# Mutating an antibody Fv against a bacterial AsnC/Lrp domain protein

Target, a bacterial transcription regulator containing an AsnC/Lrp ligand binding domain: MATRAYILIEAAVGKAKPVAEGVANMTFPNARVVSVDAVTGPYDAIALLEGDDLDRVGTAITDGIQQVDGVQRTTTCLVVKLG

Starting antibody Fv: VH: EVQLVESGGGLVQPGGSLRLSCAASGFLFKSVGMNWVRQAPGKGLEWVGEIRSKLMDYTTHYAESVKGRFTISRDDSKNSLYLQMNSLKTEDTAVYYCARLRINVANDGGKKPEDPPWGQGTTVTVSS VL: DIVMTQTPLSLSVTPGQPASISCKSSQSLLNSRGYNKLNWVLQKPGQSPQRLIYEASYRFSGVPDRFSGSGSGTDFTLKISRVEAEDVGVYYCMQDLELPTFGQGTKLEIK

Computed backbone of the complex, before any changes:
């Protein structure tokens, strides 16, 4: 897998746990959910995605995570190699 | 391709009952909340109610005008949404649409979201 | 319920001229994260509704850039910079902060 991204998830009030579980159980043909954690702070969950390229990760976000009932907004942080 | 197809409309007497169906395809139906919206002849759009996904415990909410008379349900194995309408009144005469109304947005500024199409609607007429 | 009030309820515009529609809500549509939960919906004659604008000012894919939304809190505006024949229909504002509610609609016609 060539591309990894952290997805910062804002969830409906009180729904971080069911949202994190729903995202964790998602499957995609050319990307996967590596982990999902419910967190404190300005976001409610953080998911790590891994896919073959940026397009495959982007599709998992737009057609997958963003469509989950209880997810209100996502922010994508691509993993980069700085050397 | 995303499609929503409503069915089950018809002519019914006041006090009667009718069950509407909405067949969904082309998206992850089980993961999203669904809505019914209606439009009386010559009038504006009126939200009827919603049913949330399994992740949100299939919670339902209704407009005050239909609360206690209408029940929304879904069958995720059949990608189908239902509206059971009881104690119908002439005021319930309308075209009924199923729709996905809630939308989630990414902050990363990439692709603009597509608005999922609504169905073409099914007509309910309540008259003597 | 959040009441949505549109003005005007009817608008007749010469092709190529601008149009403006106002929507006011009975309470603020800002959510806890500062996003305005206001949508603009168009229903063309004989068609099902389609959404044009979400979060007050962002266009859905395929919506021409002559459509723009603005406003915050309780006061919102949809503007069409140059009206075309295909823009005829009824425009609704809709809030999705809470249980959805629609404005009364604004019918746009061509003179």
């Amino acid at each position: 897998m060539a591309t990894r991204a952290y997805i910062l998830i804002e969830a409906a009030v009180g729904k971080a746990k069911p949202v994190a579980e729903g995202v964790a159980n998602m499957t995609f043909p050319n990307a996967r959910v590596v982990s999902v954690d419910a967190v404190t702070g300005p976001y409610d969950a953080i998911a790590l995605l891994e896919g073959d390229d940026l397009d495959r990760v982007g599709t998992a976000i737009t057609d997958g995570i963003q469509q989950v009932d209880g997810v209100q907004r996502t922010t994508t942080c691509l993993v980069v190699k700085l050397g | 391709e995303v499609q929503l197809v409503e069915s089950g409309g018809g002519l019914v007497q006041p006090g009667g009952s009718l069950r509407l169906s909405c067949a969904a395809s082309g998206f992850l139906f089980k993961s999203v909340g669904m809505n019914w919206v209606r439009q009386a002849p010559g009038k504006g759009l009126e939200w009827v109610g919603e049913i949330r996904s399994k992740l949100m415990d299939y919670t339902t909410h209704y407009a005050e005008s239909v609360k206690g008379r209408f029940t929304i349900s879904r069958d995720d194995s059949k990608n189908s949404l239902y509206l059971q309408m009881n104690s119908l009144k002439t005021e319930d005469t309308a075209v009924y649409y199923c729709a996905r109304l809630r939308i989630n947005v990414a902050n990363d500024g990439g692709k603009k979201p597509e608005d999922p199409p609504w169905g073409q609607g099914t007509t309910v007429t309540v008259s003597s | 319920d959040i009441v949505m009030t549109q003005t005007p309820l009817s608008l007749s515009v010469t092709p190529g001229q601008p149009a403006s529609i106002s929507c006011k809500s009975s309470q603020s549509l800002l959510n806890s994260r500062g996003y305005n939960k206001l949508n603009w919906v168009l229903q063309k004659p004989g068609q099902s509704p389609q959404r044009l604008i979400y979060e007050a000012s962002y266009r859905f894919s395929g919506v021409p850039d002559r459509f723009s939304g603005s406003g915050s809190g309780t006061d919102f505006t949809l503007k069409i910079s140059r009206v075309e024949a295909e823009d005829v229909g009824v425009y609704y504002c809709m809030q999705d902060l809470e249980l959805p509610t629609f404005g009364q609609g604004t019918k746009l016609e061509i003179k």

Antibody residues carry the prefix H: (heavy chain) or L: (light chain), and target residues have none. Numbering is sequential along each chain and follows no antibody scheme.

The site has three parts in the starting design. CDR-H1 and CDR-H2 gather around Asp69, in a target loop. CDR-H3 runs from the helix residues Gln66 and Gln67 along the strand from Gln72 to Thr76. The light chain meets the charged residues Glu10, Asp44 and Arg73.

All structures and binding outcomes here come from a structure prediction model, not from measurement. Each variant is compared with the baseline, the best design up to that point.

## 1. H:Met56Lys

H:Met56Lys, in CDR-H2, gives a large predicted loss. The methionine rests against Lys15, Asp69 and Gly70. The variant cannot be placed reliably on the target, so its contacts are unknown, but trading a nonpolar side chain for a positive charge beside Lys15 is a plausible cause.

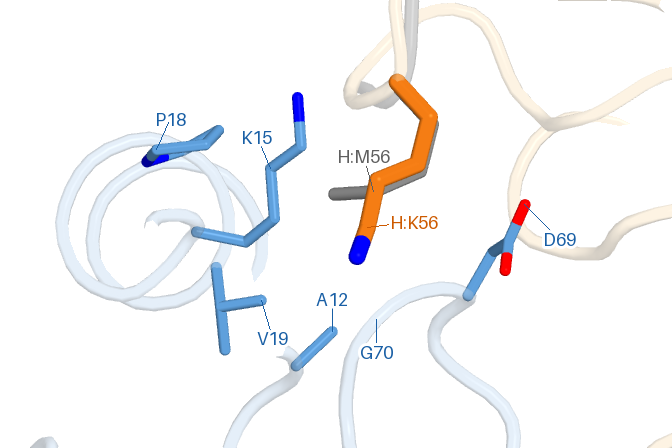
H:Met56Lys laid onto the baseline pose near Lys15, Asp69 and Gly70, with the old side chain gray, the new one orange and target residues blue. These views use one predicted model apiece and draw its polar contacts as dashes; a bond that most other predictions lack is treated as absent in the text.

## 2. H:Asn107Asp

With H:Asn107Asp, in CDR-H3, computed binding stays about level, and the baseline stands. The asparagine hydrogen bonds to Arg73 and Thr75 and pairs backbone to backbone with Thr74. Aspartate only grazes Thr74, and nearby H:Asn104 and H:Val105 each lose a hydrogen bond. The contacts do not explain why this costs so little.

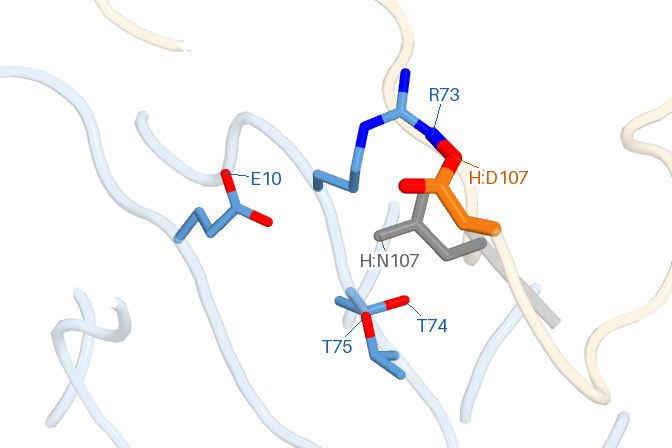
H:Asn107Asp beside Arg73, Thr74 and Thr75.

## 3. H:Asn104Leu

H:Asn104Leu scores below the baseline. This CDR-H3 asparagine hydrogen bonds to the backbone of Gln66, Val68 and Val71. No dependable pose emerges for the variant. Leucine is similar in size but has no amide, so it probably leaves those backbone groups without a partner.

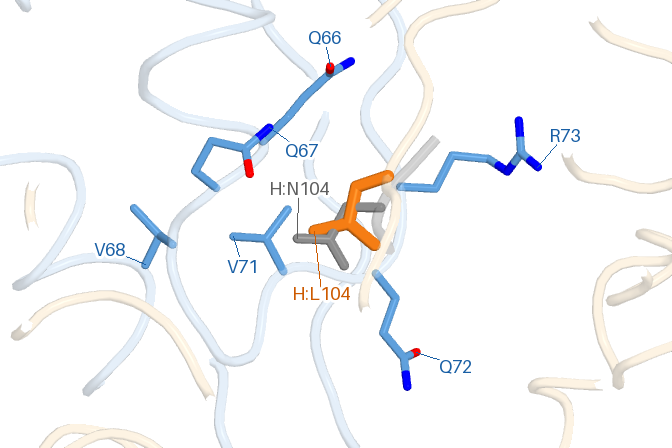
H:Asn104Leu among Gln66, Val68, Val71 and Gln72.

## 4. H:Asn107Gln

H:Asn107Gln is expected neither to help nor to hurt, and is not kept. The longer amide still lies against Arg73 and retains the backbone bond with Thr74. The side-chain hydrogen bonds to Arg73 and Thr75 disappear, as does one from H:Arg100 to Gln67, which suggests that they contribute little.

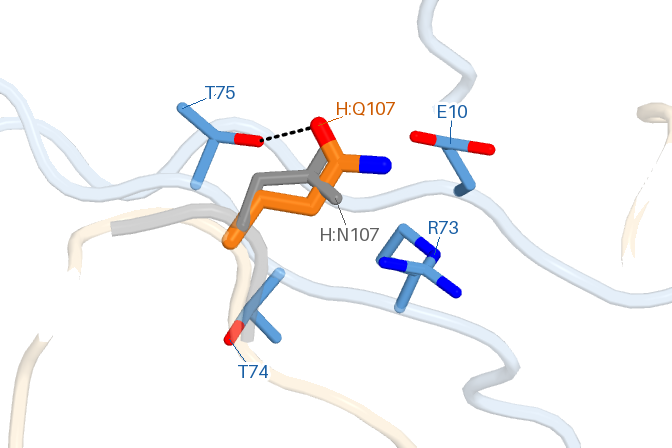
H:Asn107Gln with Glu10, Arg73, Thr74 and Thr75.

## 5. H:Asp108Gly

H:Asp108Gly, in CDR-H3, scores about even with the baseline, so aspartate stays. Its side chain touches and hydrogen bonds to Thr76. Glycine bonds to Thr76 through its backbone instead, and H:Asn107 gains a backbone bond with the same residue. These main-chain bonds may make up for the missing side chain.

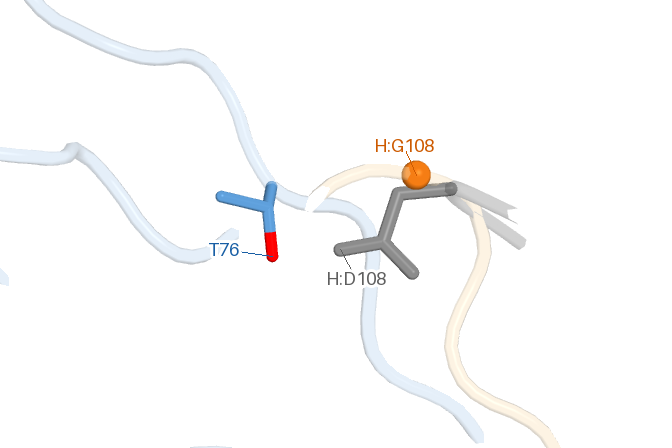
H:Asp108Gly next to Thr76.

## 6. H:Asn107Glu

H:Asn107Glu leaves computed binding essentially unchanged and is set aside. Glutamate lies against Arg73 and Thr75 without the asparagine's hydrogen bonds to them, while the Thr74 backbone bond survives. Elsewhere, H:Asp57 gains a salt bridge with Lys15. Neither acid tried at this position forms a salt bridge with Arg73, which may be why the charge brings no benefit.

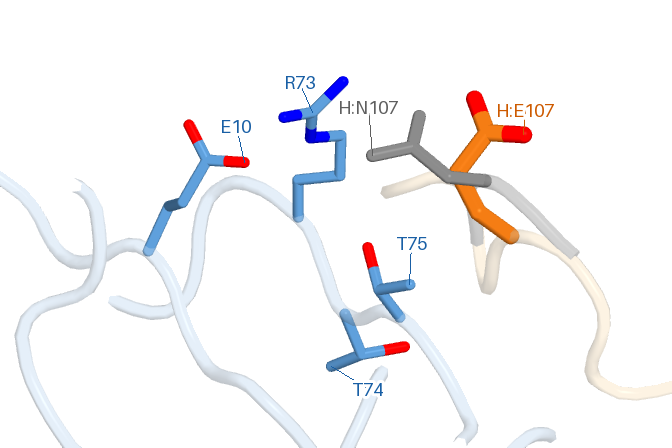
H:Asn107Glu alongside Arg73, Thr74 and Thr75.

## 7. H:Ser53Thr

Computed binding goes down with H:Ser53Thr, in CDR-H2. Serine and threonine both touch Asp69 and hydrogen bond to it through side chain and backbone, so the contacts leave the loss unexplained. The extra methyl group may crowd or strain the loop.

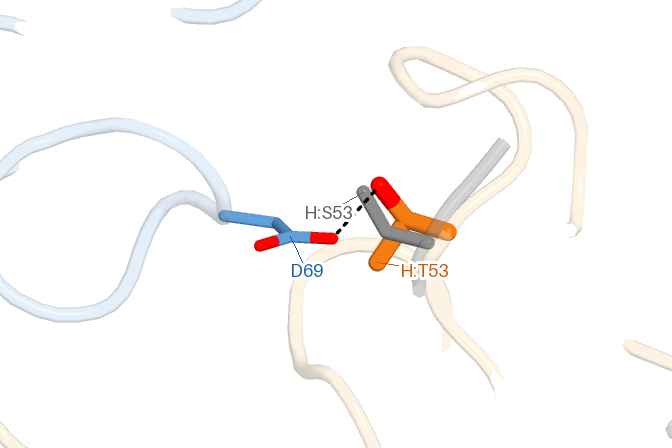
H:Ser53Thr facing Asp69.

## 8. H:Ala106Thr

H:Ala106Thr is expected to hurt. This CDR-H3 alanine only brushes Gln66, Arg73 and Thr74, and the variant's placement is too uncertain to read contacts from. Both neighbors of the alanine bond to the Thr74 backbone, so a larger side chain might disturb that close pairing.

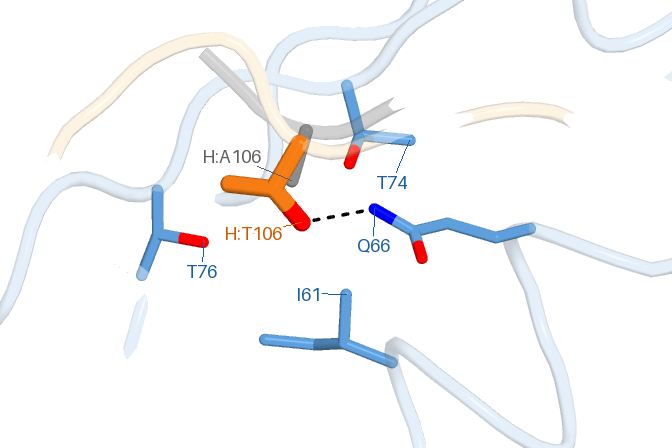
H:Ala106Thr near Ile61, Gln66, Thr74 and Thr76.

## 9. H:Gly33Glu

H:Gly33Glu, in CDR-H1, gives a predicted gain and enters the baseline. Glycine hardly reaches Asp69, whereas glutamate puts a negative charge close to it. Like charges normally repel, so this contact does not account for the gain. The side chain might instead help shape the antibody's own loops.

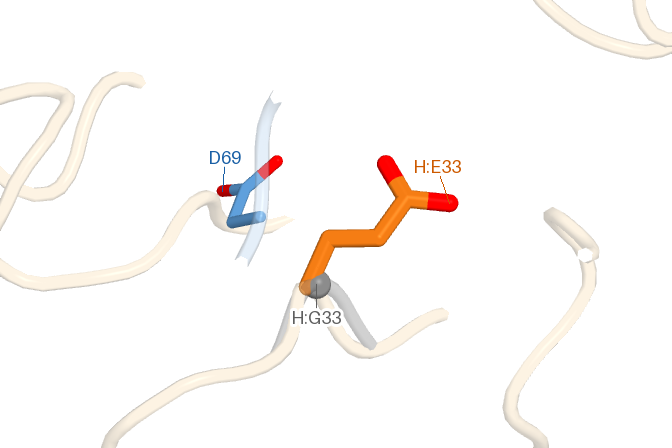
H:Gly33Glu beside Asp69.

## 10. L:Ser32His

Computed binding goes up with L:Ser32His, which is carried forward alongside H:Gly33Glu. The CDR-L1 serine makes only marginal contact with Val13, in a target loop, while histidine settles against it. The broad ring probably covers nonpolar surface that serine is too short to reach.

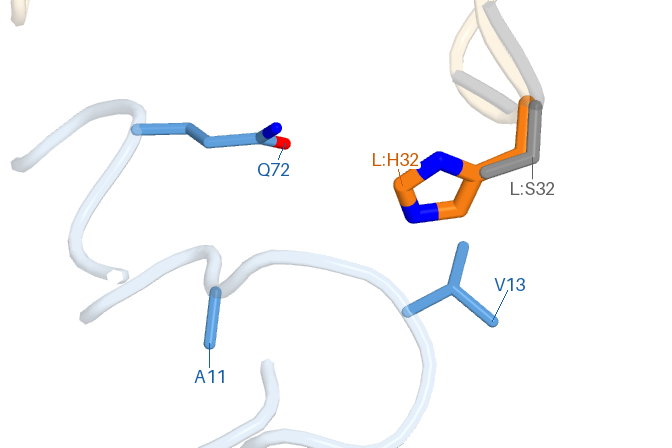
L:Ser32His with Ala11, Val13 and Gln72.

## 11. L:Arg33Leu

L:Arg33Leu scores far below the baseline. This CDR-L1 arginine forms salt bridges with Glu10 and Asp44 and hydrogen bonds to the Pro42 backbone. Leucine still touches Glu10 but can make none of these polar bonds, and H:Val105 also loses a backbone bond with Gln72. Leaving the acidic patch without a countercharge is the likely cost.

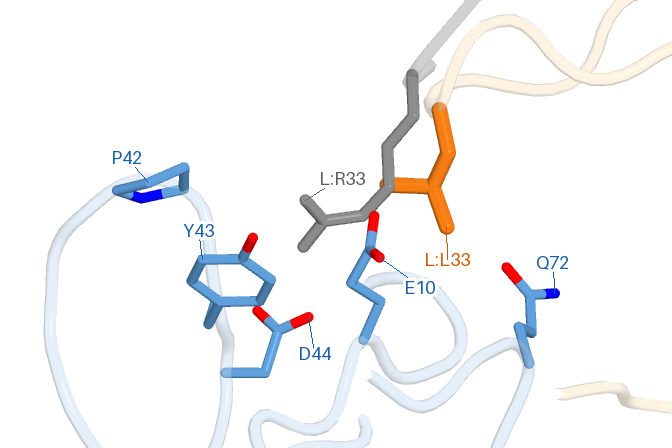
L:Arg33Leu facing Glu10, Pro42 and Asp44.

## 12. H:Ser31Tyr

H:Ser31Tyr is expected to help, and it joins the baseline. The CDR-H1 serine offers only a backbone bond with Asp69. Tyrosine preserves that bond and also leans on Met26 and Val68, although H:Leu55 loses contact with Pro18. Covering these two hydrophobic residues with an aromatic ring likely explains the gain.

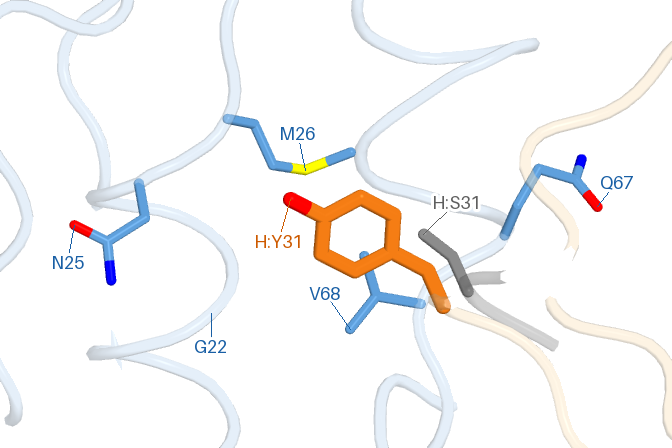
H:Ser31Tyr near Asn25, Met26, Gln67 and Val68.

## 13. H:Ala106His

H:Ala106His brings a predicted loss. Histidine, like alanine, merely skims Gln66, Arg73 and Thr74, and L:Tyr35 gains a hydrogen bond to Glu10, so the contacts show no clear cause. Since threonine also scores below alanine, this spot in CDR-H3 seems to prefer a small residue.

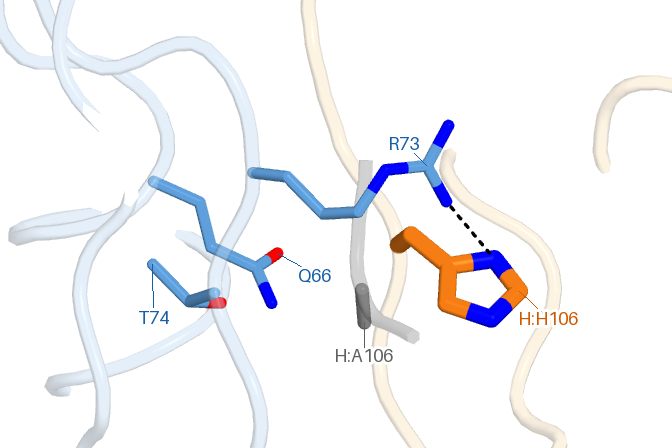
H:Ala106His next to Gln66, Arg73 and Thr74.

## 14. H:Glu33His

Computed binding goes down sharply with H:Glu33His, so glutamate stays. Histidine removes the like-charge pairing and hydrogen bonds to Asp69 and the Gln67 backbone. However, H:Tyr31 and H:Ser53 lose their backbone bonds to Asp69, H:Tyr31 leaves Val68, and H:Leu28 now meets the target's Phe28, Pro29 and Thr59. This suggests that the new local bonds come at the price of a shifted, poorer overall fit.

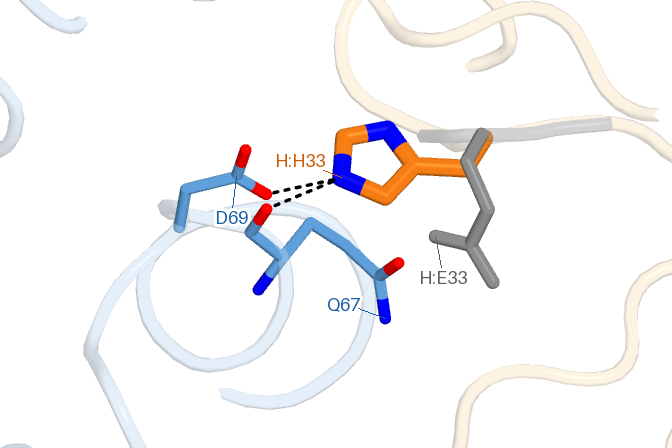
H:Glu33His with Gln67 and Asp69, the baseline antibody laid onto the variant's pose.

## 15. L:Arg33Gly

L:Arg33Gly scores below the baseline. Glycine gives up the bonds to Glu10, Asp44 and Pro42 and has only a faint contact with Arg73. Heavy-chain contacts also rearrange, with H:Val32 leaving Gln67 and H:Asp57 pairing with Lys15. As with leucine, the missing positive charge at the acidic patch probably drives the loss.

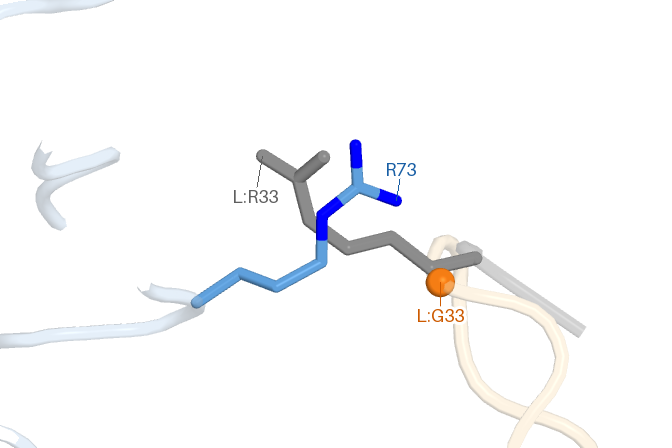
L:Arg33Gly near Arg73, the baseline antibody laid onto the variant's pose.

## The final design

The best design is H:Ser31Tyr/H:Gly33Glu/L:Ser32His. Its computed binding is far above that of the starting Fv, and its interface is predicted with confidence.

Final sequences: VH: EVQLVESGGGLVQPGGSLRLSCAASGFLFKYVEMNWVRQAPGKGLEWVGEIRSKLMDYTTHYAESVKGRFTISRDDSKNSLYLQMNSLKTEDTAVYYCARLRINVANDGGKKPEDPPWGQGTTVTVSS VL: DIVMTQTPLSLSVTPGQPASISCKSSQSLLNHRGYNKLNWVLQKPGQSPQRLIYEASYRFSGVPDRFSGSGSGTDFTLKISRVEAEDVGVYYCMQDLELPTFGQGTKLEIK

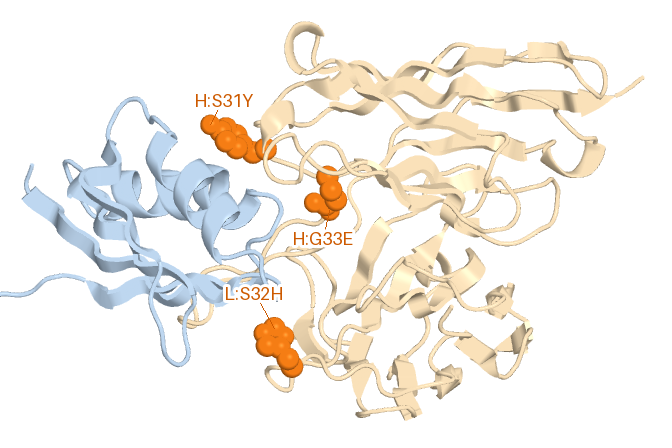
The whole final complex, with the target pale blue, the antibody pale orange and the mutated side chains as orange spheres.

## What this target wants from a binder

Around Asp69, the predictions favor serine over threonine at H:53 and methionine over lysine at H:56, next to Lys15. They prefer glutamate at H:33 to glycine or histidine, despite the nearby like charge. At Glu10 and Asp44, they favor a long, positive side chain, the arginine at L:33. The modelled salt bridges from H:Arg52 to Asp69 and from L:Glu55 to Arg73 are present in the final design, but no variant tests them.

Along the target strand, the predictions favor a CDR-H3 with an amide at H:104 to bond to the target backbone and a small residue at H:106. H:107 tolerates other amides and acids, and H:108 tolerates glycine, without any predicted gain.

The most readily explained predicted gains come from rings that reach nonpolar surface: tyrosine at H:31 on Met26 and Val68, and histidine at L:32 on Val13. The predictions argue against removing the polar groups of L:Arg33 or H:Asn104, adding bulk at H:53 or H:106, placing lysine at H:56, and trading the backbone bonds to Asp69 for new side-chain bonds.